Changing an antibody interface with diphthamide biosynthesis protein 3

Our starting design is an antibody Fv that sits against diphthamide biosynthesis protein 3 mainly through its heavy-chain loops. Every structure and binding outcome here comes from computation rather than experiment.

Target: MVVFHDEVEIEDFQYDEDSETYFHPCLCGDNFSITKEDLENGEDVATCPSCSLIIKVIYDKDQFMCGETVPPPSINKELVQR

Starting design: VH: QVQLQESGPGLVKPSETLSLTCTVSGGSILSAGYYWGWIRQPPGKGLEWIGSISFSGSTYYNPSLKSRVTISVDTSKNQFSLKMNSMTAADTAVYYCARILMLEAGFFGDGPKRRIQYWGQGTLVTVSS VL: QSALTQPPSVSGAPGQRVAISCTGSSANIGDDNEVHWYQQLPRTAPKLLIYGNDKRKSGVPDRFSGSQSGTSASLVITGLQPEDEADYFCQSFDDSLEALVFGTGTKVTVL

Co-folded model of the target and the binder:
């Protein structure tokens, strides 16, 4: 039986481009982590290595399954003034 | 799913104290990345942040309301609460509890994040004369 | 009193483009103080629409876009739909107040 400490949406993680890893703070002072590759493989569990707590990562798995990251929303630079 | 639900009286007499409670389900109130806050909206008007409390019990209040607001947490019940003294007709509003993402600039170079993730359904509080 | 100013209302016909400005100051828009946008449908709680100036929340149509420049931000809706009729609020953090601040709110009317 798996008990998650929390459910956290992927948008609420901090992303590190060098390691391609998403982080979210843990109470113990370390971070929960999940890699971009893990998300692309359909994983939805982030773990804290120091305290072994786990959180469920909420994201759209279909957007990762085609081998692309879920990008930041595209920004259209069209005229915004009326 | 993490959900927030306000509870408390819908009517408060002038000069009395408002007391509201928010029950958090589907997740723990003990969270390093989230603060627990209160936001209000007078009918037909905009949103005003009242205050927040961190998992460690540190409180942060809107300067305009600070003198009459107290926010507290009860970790054993997975709840947090709002008390607002000296209520007047101007305090009539829908009161929302909220889960607020509060991340500092981190080791990883990503900037701080300060936004509302989840809102409760809201509860109307009317201050009757 | 709000640290962020929005127009009270904007309107457009279905299919048209509308833009909502959010004007602040160097204390609350720019650098680390990103702008977020919430949609509030009638008689409902607000929900996150755009975060981090320009990123769409999962499930938000690509006709919604955000931008930030200087001490101002903008929400643009293209291809306006009847279901987009709602109130829209910007939100940021104000360094001098050490507070979350909301814009004054904009009602979008679909004609």
């Amino acid at each position: 039986m798996v008990v998650f400490h929390d459910e956290v949406e992927i948008e609420d993680f901090q992303y590190d481009e060098d390691s391609e890893t998403y982080f979210h703070p843990c109470l113990c002072g370390d971070n929960f982590s999940i890699t971009k590759e893990d998300l692309e493989n359909g994983e939805d569990v982030a773990t804290c290595p120091s305290c072994s707590l786990i959180i469920k990562v909420i994201y759209d798995k279909d957007q990762f399954m085609c081998g692309e990251t879920v990008p930041p929303p595209s920004i259209n630079k069209e005229l915004v003034q009326r | 799913q993490v959900q927030l639900q306000e509870s408390g009286p819908g009517l408060v007499k002038p000069s009395e104290t408002l007391s509201l409670t928010c029950t958090v389900s589907g997740g723990s109130i003990l969270s390093a990345g989230y603060y627990w806050g209160w936001i209000r909206q007078p009918p037909g008007k905009g949103l005003e942040w009242i205050g927040s409390i961190s998992f460690s019990g540190s409180t942060y209040y809107n300067p305009s309301l600070k003198s009459r607001v107290t926010i507290s947490v009860d970790t054993s019940k997975n709840q947090f609460s709002l008390k607002m003294n000296s209520m007047t007709a101007a305090d009539t509003a829908v009161y929302y509890c909220a889960r607020i993402l509060m991340l500092e600039a981190g080791f990883f170079g990503d900037g701080p994040k300060r936004r509302i993730q989840y809102w409760g359904q809201g509860t109307l509080v009317t201050v009757s004369s | 009193q709000s640290a962020l100013t929005q127009p009270p209302s904007v309107s457009g016909a279905p299919g048209q483009r509308v833009a909502i400005s959010c004007t602040g100051s160097s204390a609350n828009i720019g650098d680390d103080n990103e702008v977020h946008w919430y949609q509030q449908l009638p008689r409902t709680a607000p929900k996150l629409l755009i975060y981090g100036n320009d990123k769409r929340k999962s499930g938000v149509p690509d006709r919604f876009s955000g931008s930030q420049s200087g001490t101002s931000a903008s929400l643009v809706i293209t291809g306006l739909q009847p279901e987009d009729e709602a109130d829209y609020f910007c939100q940021s953090f104000d360094d001098s107040l050490e507070a979350l601040v909301f814009g004054t709110g904009t009602k979008v009317t679909v004609l």

Binder residues carry H: (heavy) or L: (light), target residues have no prefix, and numbering runs sequentially along each chain.

The target offers an acidic stretch, where H:Arg99 pairs with Asp6, L:Lys57 with Glu9 and H:Arg115 with Asp12. H:Tyr34, H:Leu101 and H:Gln117 also gather around Asp12. On a more hydrophobic stretch, H:Ala32 lies against Pro25, Cys26 and Leu27, H:Phe55 meets Leu27, and H:Phe108 reaches Phe23 and nearby Asp16.

Is the variant with H:Leu101→Ile and H:Arg115→His worse at binding than the starting design?

Result: Yes, it is predicted to be far worse. In CDR-H3, H:Ile101 still touches Asp12, but histidine loses the arginine's salt bridge to Asp12 and hydrogen bond to the Glu11 backbone. The pose shifts, and H:Arg99 trades Asp6 for Asp12. Histidine, shorter and mostly neutral, plausibly suits this acidic spot poorly, though neither change is tested alone.

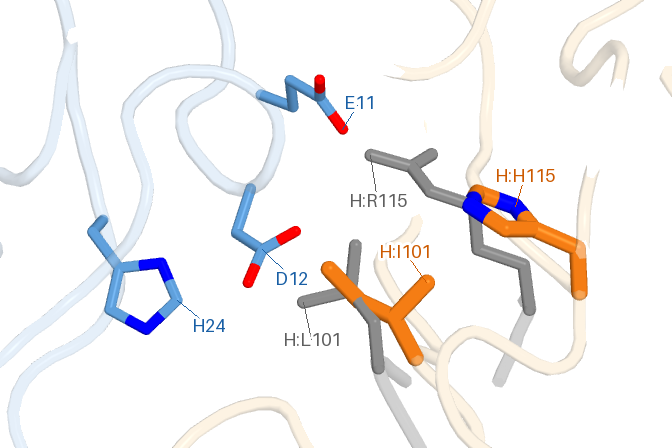
H:Leu101→Ile and H:Arg115→His near Glu11 and Asp12, with old side chains gray, new ones orange and target residues blue. Throughout, dashed lines are the polar contacts of just the one model drawn; the text goes by what most predictions agree on, which may be fewer bonds.

Should H:Ser31→Gly, H:Ala32→Arg and H:Leu101→Asn go into affinity maturation?

Result: No; they seem to undermine predicted binding severely. The variant cannot be placed reliably on the target. Arginine may crowd the spot where the CDR-H1 alanine meets Pro25 through Leu27, but that is inference.

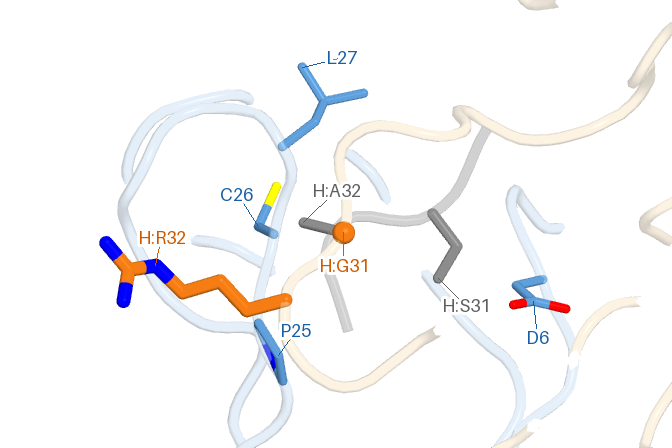
H:Ala32→Arg and H:Ser31→Gly near Asp6, Pro25 and Leu27.

If we make H:Leu103→Trp and H:Arg115→Lys, does binding suffer?

Result: Yes, modelled binding suffers greatly. No dependable pose emerges. Tryptophan may be too large for leucine's place against Gln14 and Pro25, and lysine keeps arginine's charge without its hydrogen-bonding geometry.

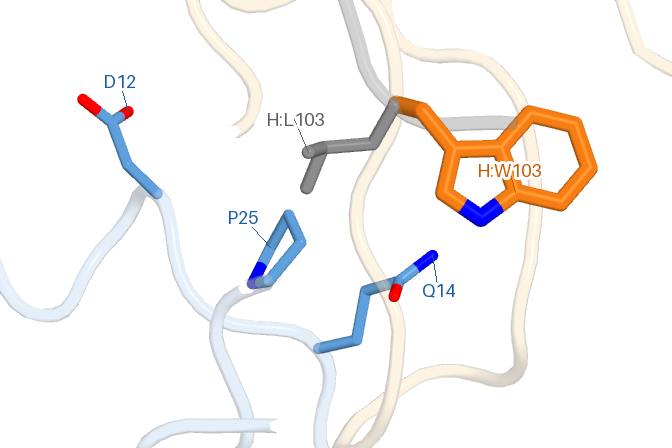
H:Leu103→Trp, laid onto the earlier pose, near Gln14 and Pro25.

Are H:Leu101→Thr and H:Leu103→Trp expected to increase affinity?

Result: No; a large decrease is expected. With the leucines that cover Asp12, Gln14 and Pro25 replaced, the pose is again uncertain. Tryptophan is a repeated suspect, though each time it has company.

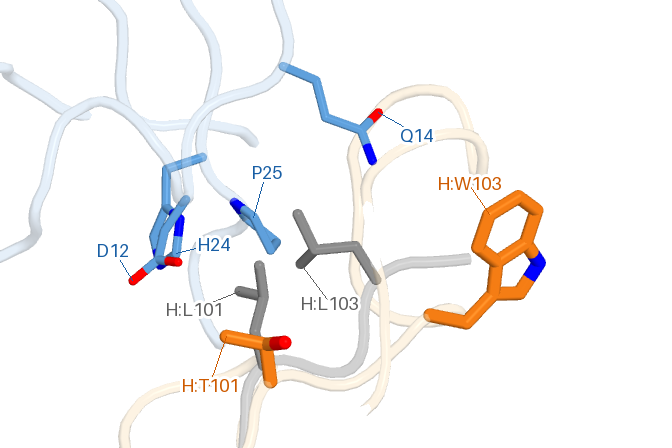
H:Leu103→Trp and H:Leu101→Thr near Asp12, Gln14 and Pro25.

How does a variant with H:Ser28→Asn and H:Phe108→Tyr compare with the starting design?

Result: It probably outperforms it, and becomes the parent sequence for further changes. Serine only grazes His5 and Asp6, whereas the longer H:Asn28 rests on His5 and hydrogen-bonds to it, adding a backbone hydrogen bond to Asp6. H:Tyr108 keeps the ring against Asp16 and Phe23. The new bonds suggest a gain in CDR-H1, but either change could contribute.

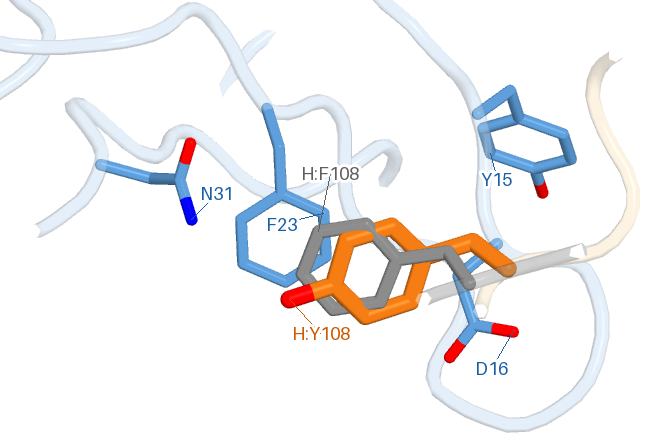
H:Phe108→Tyr near Asp16, Phe23 and Asn31.

Is the variant with H:Leu30→Asn and H:Tyr108→Ala worse at binding than the parent sequence?

Result: No, they are predicted to be comparable, and a tie leaves the parent sequence in place. H:Asn30 preserves the backbone bond to His5. Alanine gives up Asp16 and Phe23, but neighboring H:Phe107 takes over both, which may compensate.

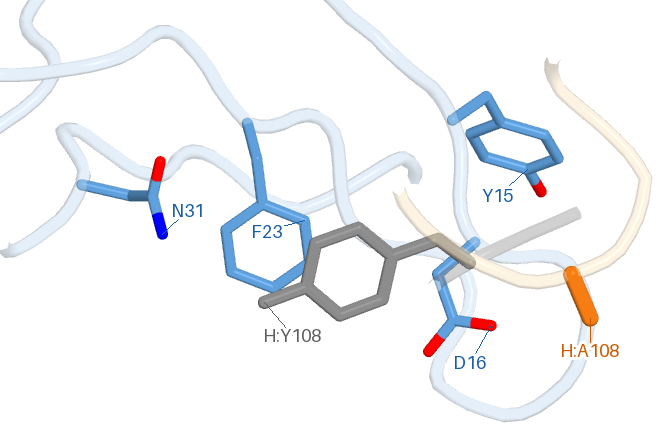
H:Tyr108→Ala near Tyr15, Asp16 and Phe23.

Do H:Phe55→Tyr and H:Gln117→Ala belong in affinity maturation?

Result: Yes; they boost predicted binding, and both are carried forward. The CDR-H2 ring stays on Leu27, alanine surrenders glutamine's hydrogen bond to Asp12, and H:Asn28 settles against Asp6. These contacts do not readily explain the gain.

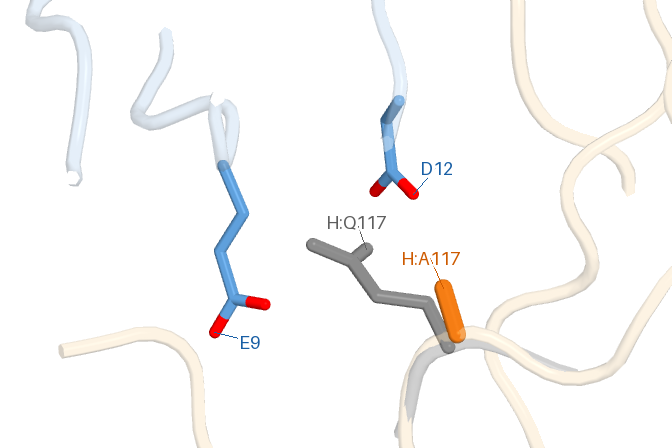
H:Gln117→Ala near Glu9 and Asp12.

Would binding suffer with H:Gly33→Ala, H:Asp110→Gly and H:Ile116→Val?

Result: No, it is predicted to improve, so all three join the parent sequence. Alanine's added methyl lies against His24 and Pro25, while H:Val116 makes no lasting contact. Glycine drops the hydrogen bond to the Tyr15 backbone, and CDR-H3 loses several Gln14 contacts as H:Phe107 comes to rest on Gln14, Phe23 and His24. Closer packing and less negative charge near an acidic target may both help.

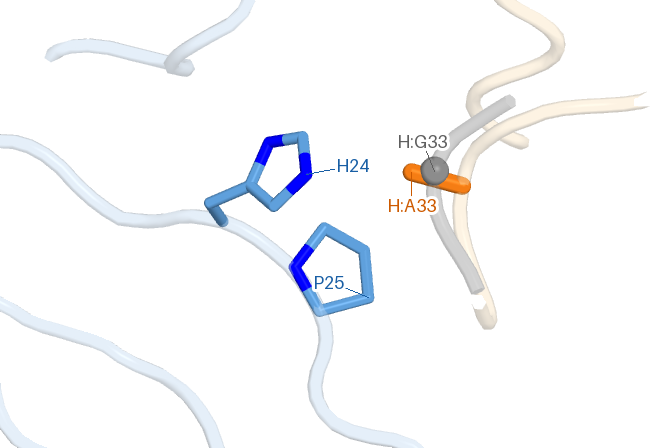
H:Gly33→Ala near His24 and Pro25.

Should we expect higher affinity from H:Leu103→Ile and L:Ser58→Gly?

Result: No; little change is expected, and neither is kept. Isoleucine covers Pro25 as leucine does. The CDR-L2 bond to Glu11 uses the binder's backbone, which glycine also supplies.

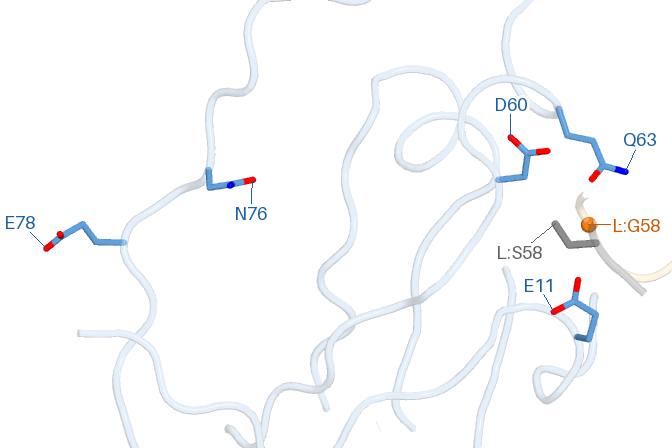
L:Ser58→Gly near Glu11 and Asp60.

How do H:Asn28→Lys and H:Tyr108→Asp affect the binder?

Result: It probably underperforms the parent sequence. Lysine still touches His5 but loses asparagine's hydrogen bonds to His5 and Asp6. Aspartate abandons Asp16, Phe23 and a hydrogen bond that tyrosine now makes to Asn31; repulsion from Asp16 may add to the cost.

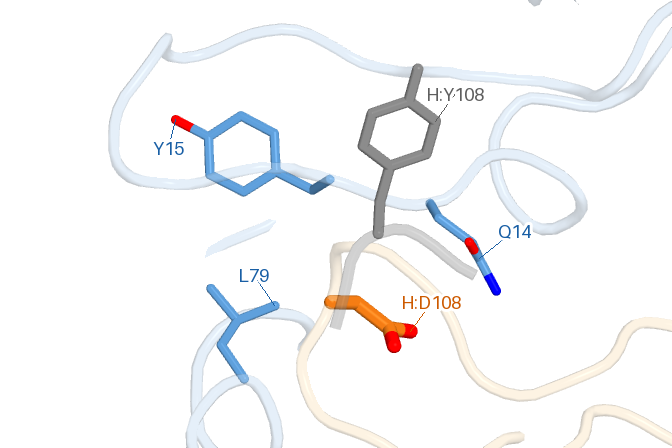
H:Tyr108→Asp near Gln14 and Tyr15, with the old binder laid onto the new pose.

Does the variant with H:Ala33→Val and H:Tyr55→Val bind worse than the parent sequence?

Result: Yes, it is predicted to. H:Val33 keeps Pro25 but loses His24, and H:Val55 hardly reaches Leu27. The pose moves, and H:Phe107 leaves Gln14, Phe23 and His24. Valine may be too bulky at the first site and too short at the second.

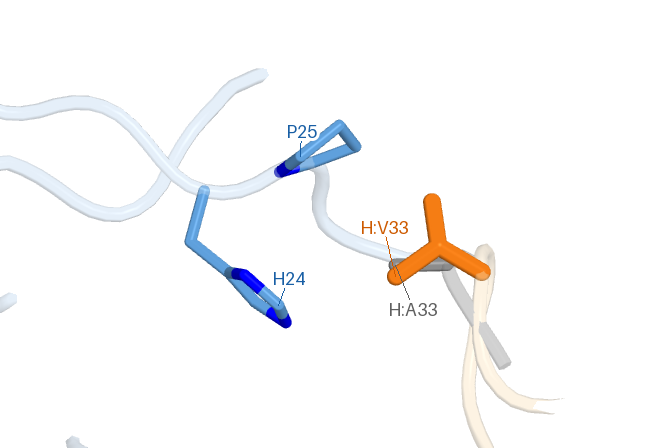
H:Ala33→Val near His24 and Pro25.

Should affinity maturation include H:Phe107→Pro and H:Tyr108→Phe?

Result: They are optional; computed binding seems unaffected, and the parent sequence stays. Proline forfeits phenylalanine's broad contacts, but H:Phe108 covers Asp16, Phe23 and Asn31, and H:Leu103 regains Gln14. Perhaps one ring on this patch is enough.

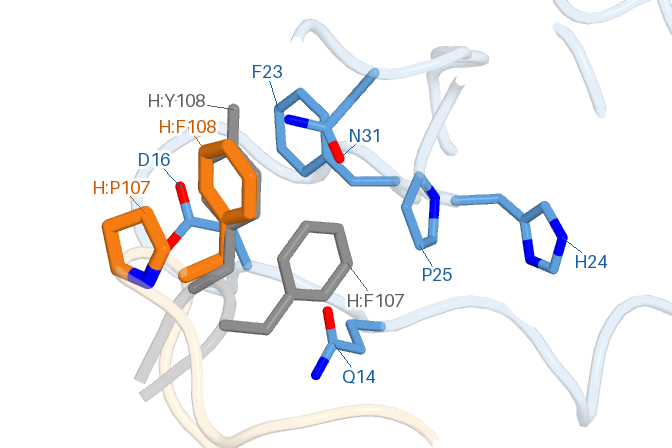
H:Tyr108→Phe and H:Phe107→Pro near Asp16, Phe23 and Asn31.

If we introduce H:Ala32→Asn and H:Tyr55→Phe, does binding suffer?

Result: No, predicted binding holds steady, and neither is adopted. Asparagine exchanges packing against Pro25 and Cys26 for a hydrogen bond to the Cys26 backbone. Phenylalanine still meets Leu27, so that contact needs no hydroxyl.

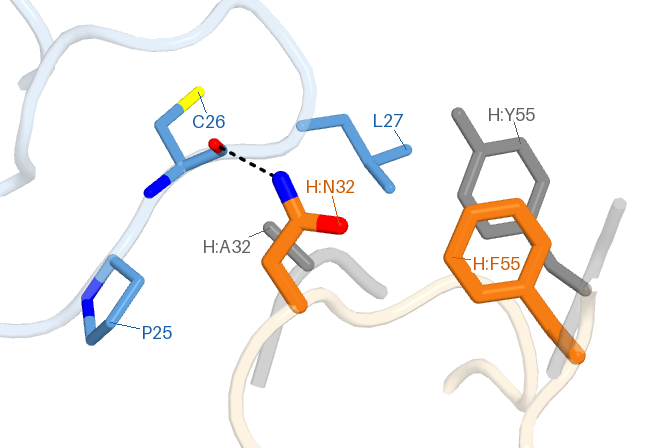
H:Ala32→Asn and H:Tyr55→Phe near Pro25, Cys26 and Leu27.

Is affinity expected to rise with H:Tyr34→Lys, H:Leu101→Asn and H:Tyr108→Trp?

Result: No; a steep fall is expected. There is no trustworthy pose to inspect. In the parent sequence, H:Tyr34 spans Val8, Asp12 and His24 and hydrogen-bonds to Asp12, which H:Leu101 also touches. Replacing both may dismantle that cluster, and the bulkier tryptophan could contribute.

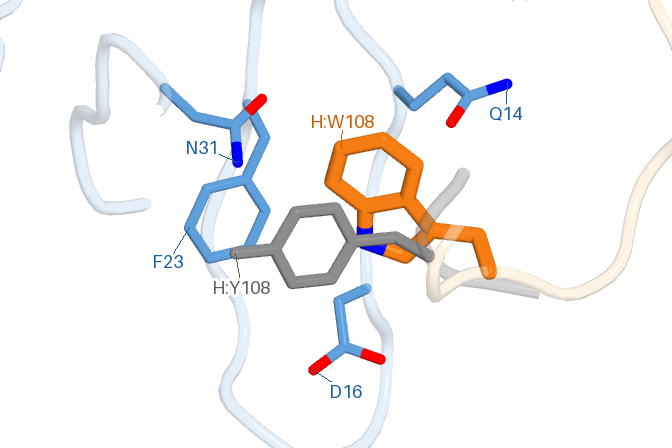
H:Tyr108→Trp near Asp16, Phe23 and Asn31.

How does the binder fare with H:Gly27→Ser and H:Phe107→Glu?

Result: It probably falls short of the parent sequence. Serine gains a hydrogen bond to Asp6, but H:Asn28 lets go of Asp6 and the His5 backbone. Glutamate finds no stable partner. Since the proline variant tolerates losing the same ring, the added negative charge or the disturbed CDR-H1 is a likelier cause.

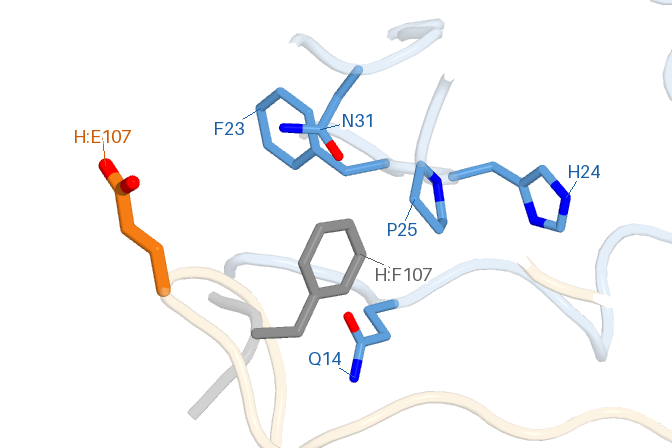
H:Phe107→Glu near Gln14, Phe23 and His24.

Is the variant with H:Leu30→Ala, H:Leu101→Phe and L:Tyr51→Thr a weaker binder?

Result: No, it is predicted to be comparable, and the parent sequence stands. Phenylalanine maintains contact with Asp12, as the framework threonine does with Glu11. CDR-H1 loosens around His5, Asp6 and His24 without evident net cost.

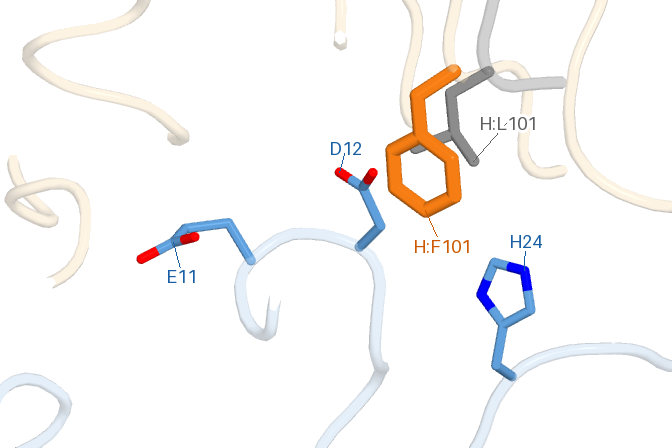
H:Leu101→Phe near Glu11, Asp12 and His24.

Are H:Gly26→Asp and L:Ser58→Arg worth taking into affinity maturation?

Result: They are optional; modelled binding is about the same, and they are left out. Arginine adds salt bridges to Glu9 and Glu11 and touches Tyr59 and Asp60, while aspartate puts a like charge beside Glu7. The effects may cancel, or both may be small.

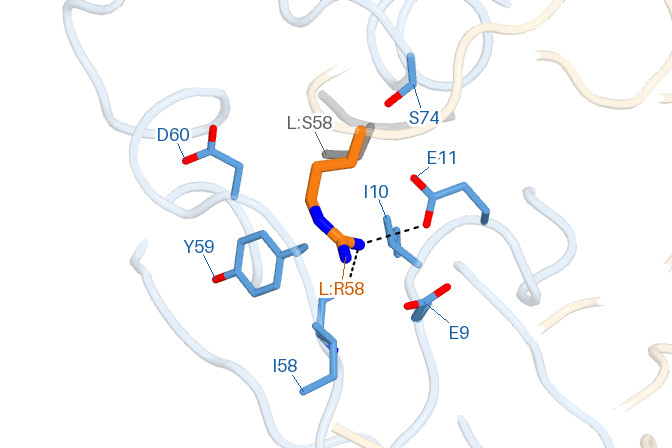
L:Ser58→Arg near Glu9, Glu11, Tyr59 and Asp60.

The best design overall carries H:Ser28→Asn, H:Gly33→Ala, H:Phe55→Tyr, H:Phe108→Tyr, H:Asp110→Gly, H:Ile116→Val and H:Gln117→Ala. Its interface is modelled with confidence, and it is predicted to bind far better than the start.

Final design: VH: QVQLQESGPGLVKPSETLSLTCTVSGGNILSAAYYWGWIRQPPGKGLEWIGSISYSGSTYYNPSLKSRVTISVDTSKNQFSLKMNSMTAADTAVYYCARILMLEAGFYGGGPKRRVAYWGQGTLVTVSS VL: QSALTQPPSVSGAPGQRVAISCTGSSANIGDDNEVHWYQQLPRTAPKLLIYGNDKRKSGVPDRFSGSQSGTSASLVITGLQPEDEADYFCQSFDDSLEALVFGTGTKVTVL

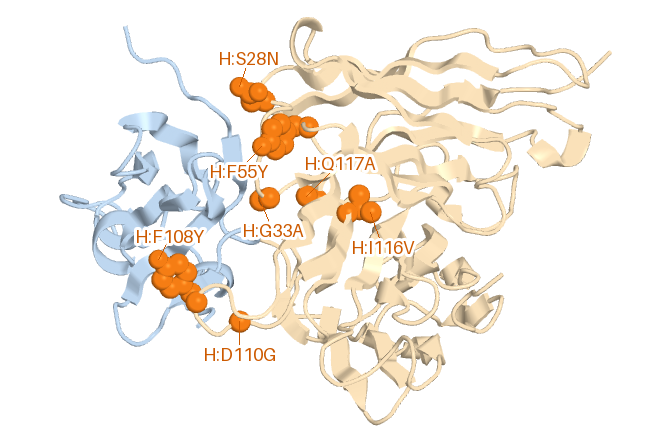
The final complex, with the target pale blue, the binder pale orange and side chains that differ from the start as orange spheres.

So what does this target want? Along its acidic stretch, the predictions favor designs that keep the positive charges of H:Arg99, H:Arg115 and L:Lys57, with H:Tyr34 and a sizeable hydrophobic residue, H:Leu101 or H:Phe101, against Asp12. They favor the hydrogen-bonding H:Asn28 at His5 and Asp6, the small H:Ala33 against His24 and Pro25, and an aliphatic H:Leu103 or H:Ile103 on Pro25. They also favor a ring such as H:Tyr55 on Leu27, and at least one, such as H:Phe107 or H:Tyr108, on Phe23.

The predictions disfavor variants that put an acid in place of either CDR-H3 ring, replace H:Arg115 or H:Tyr34, make H:Leu101 polar, or crowd Pro25 with H:Arg32, H:Val33 or H:Trp103. Because every variant combines changes, each of these preferences remains an inference.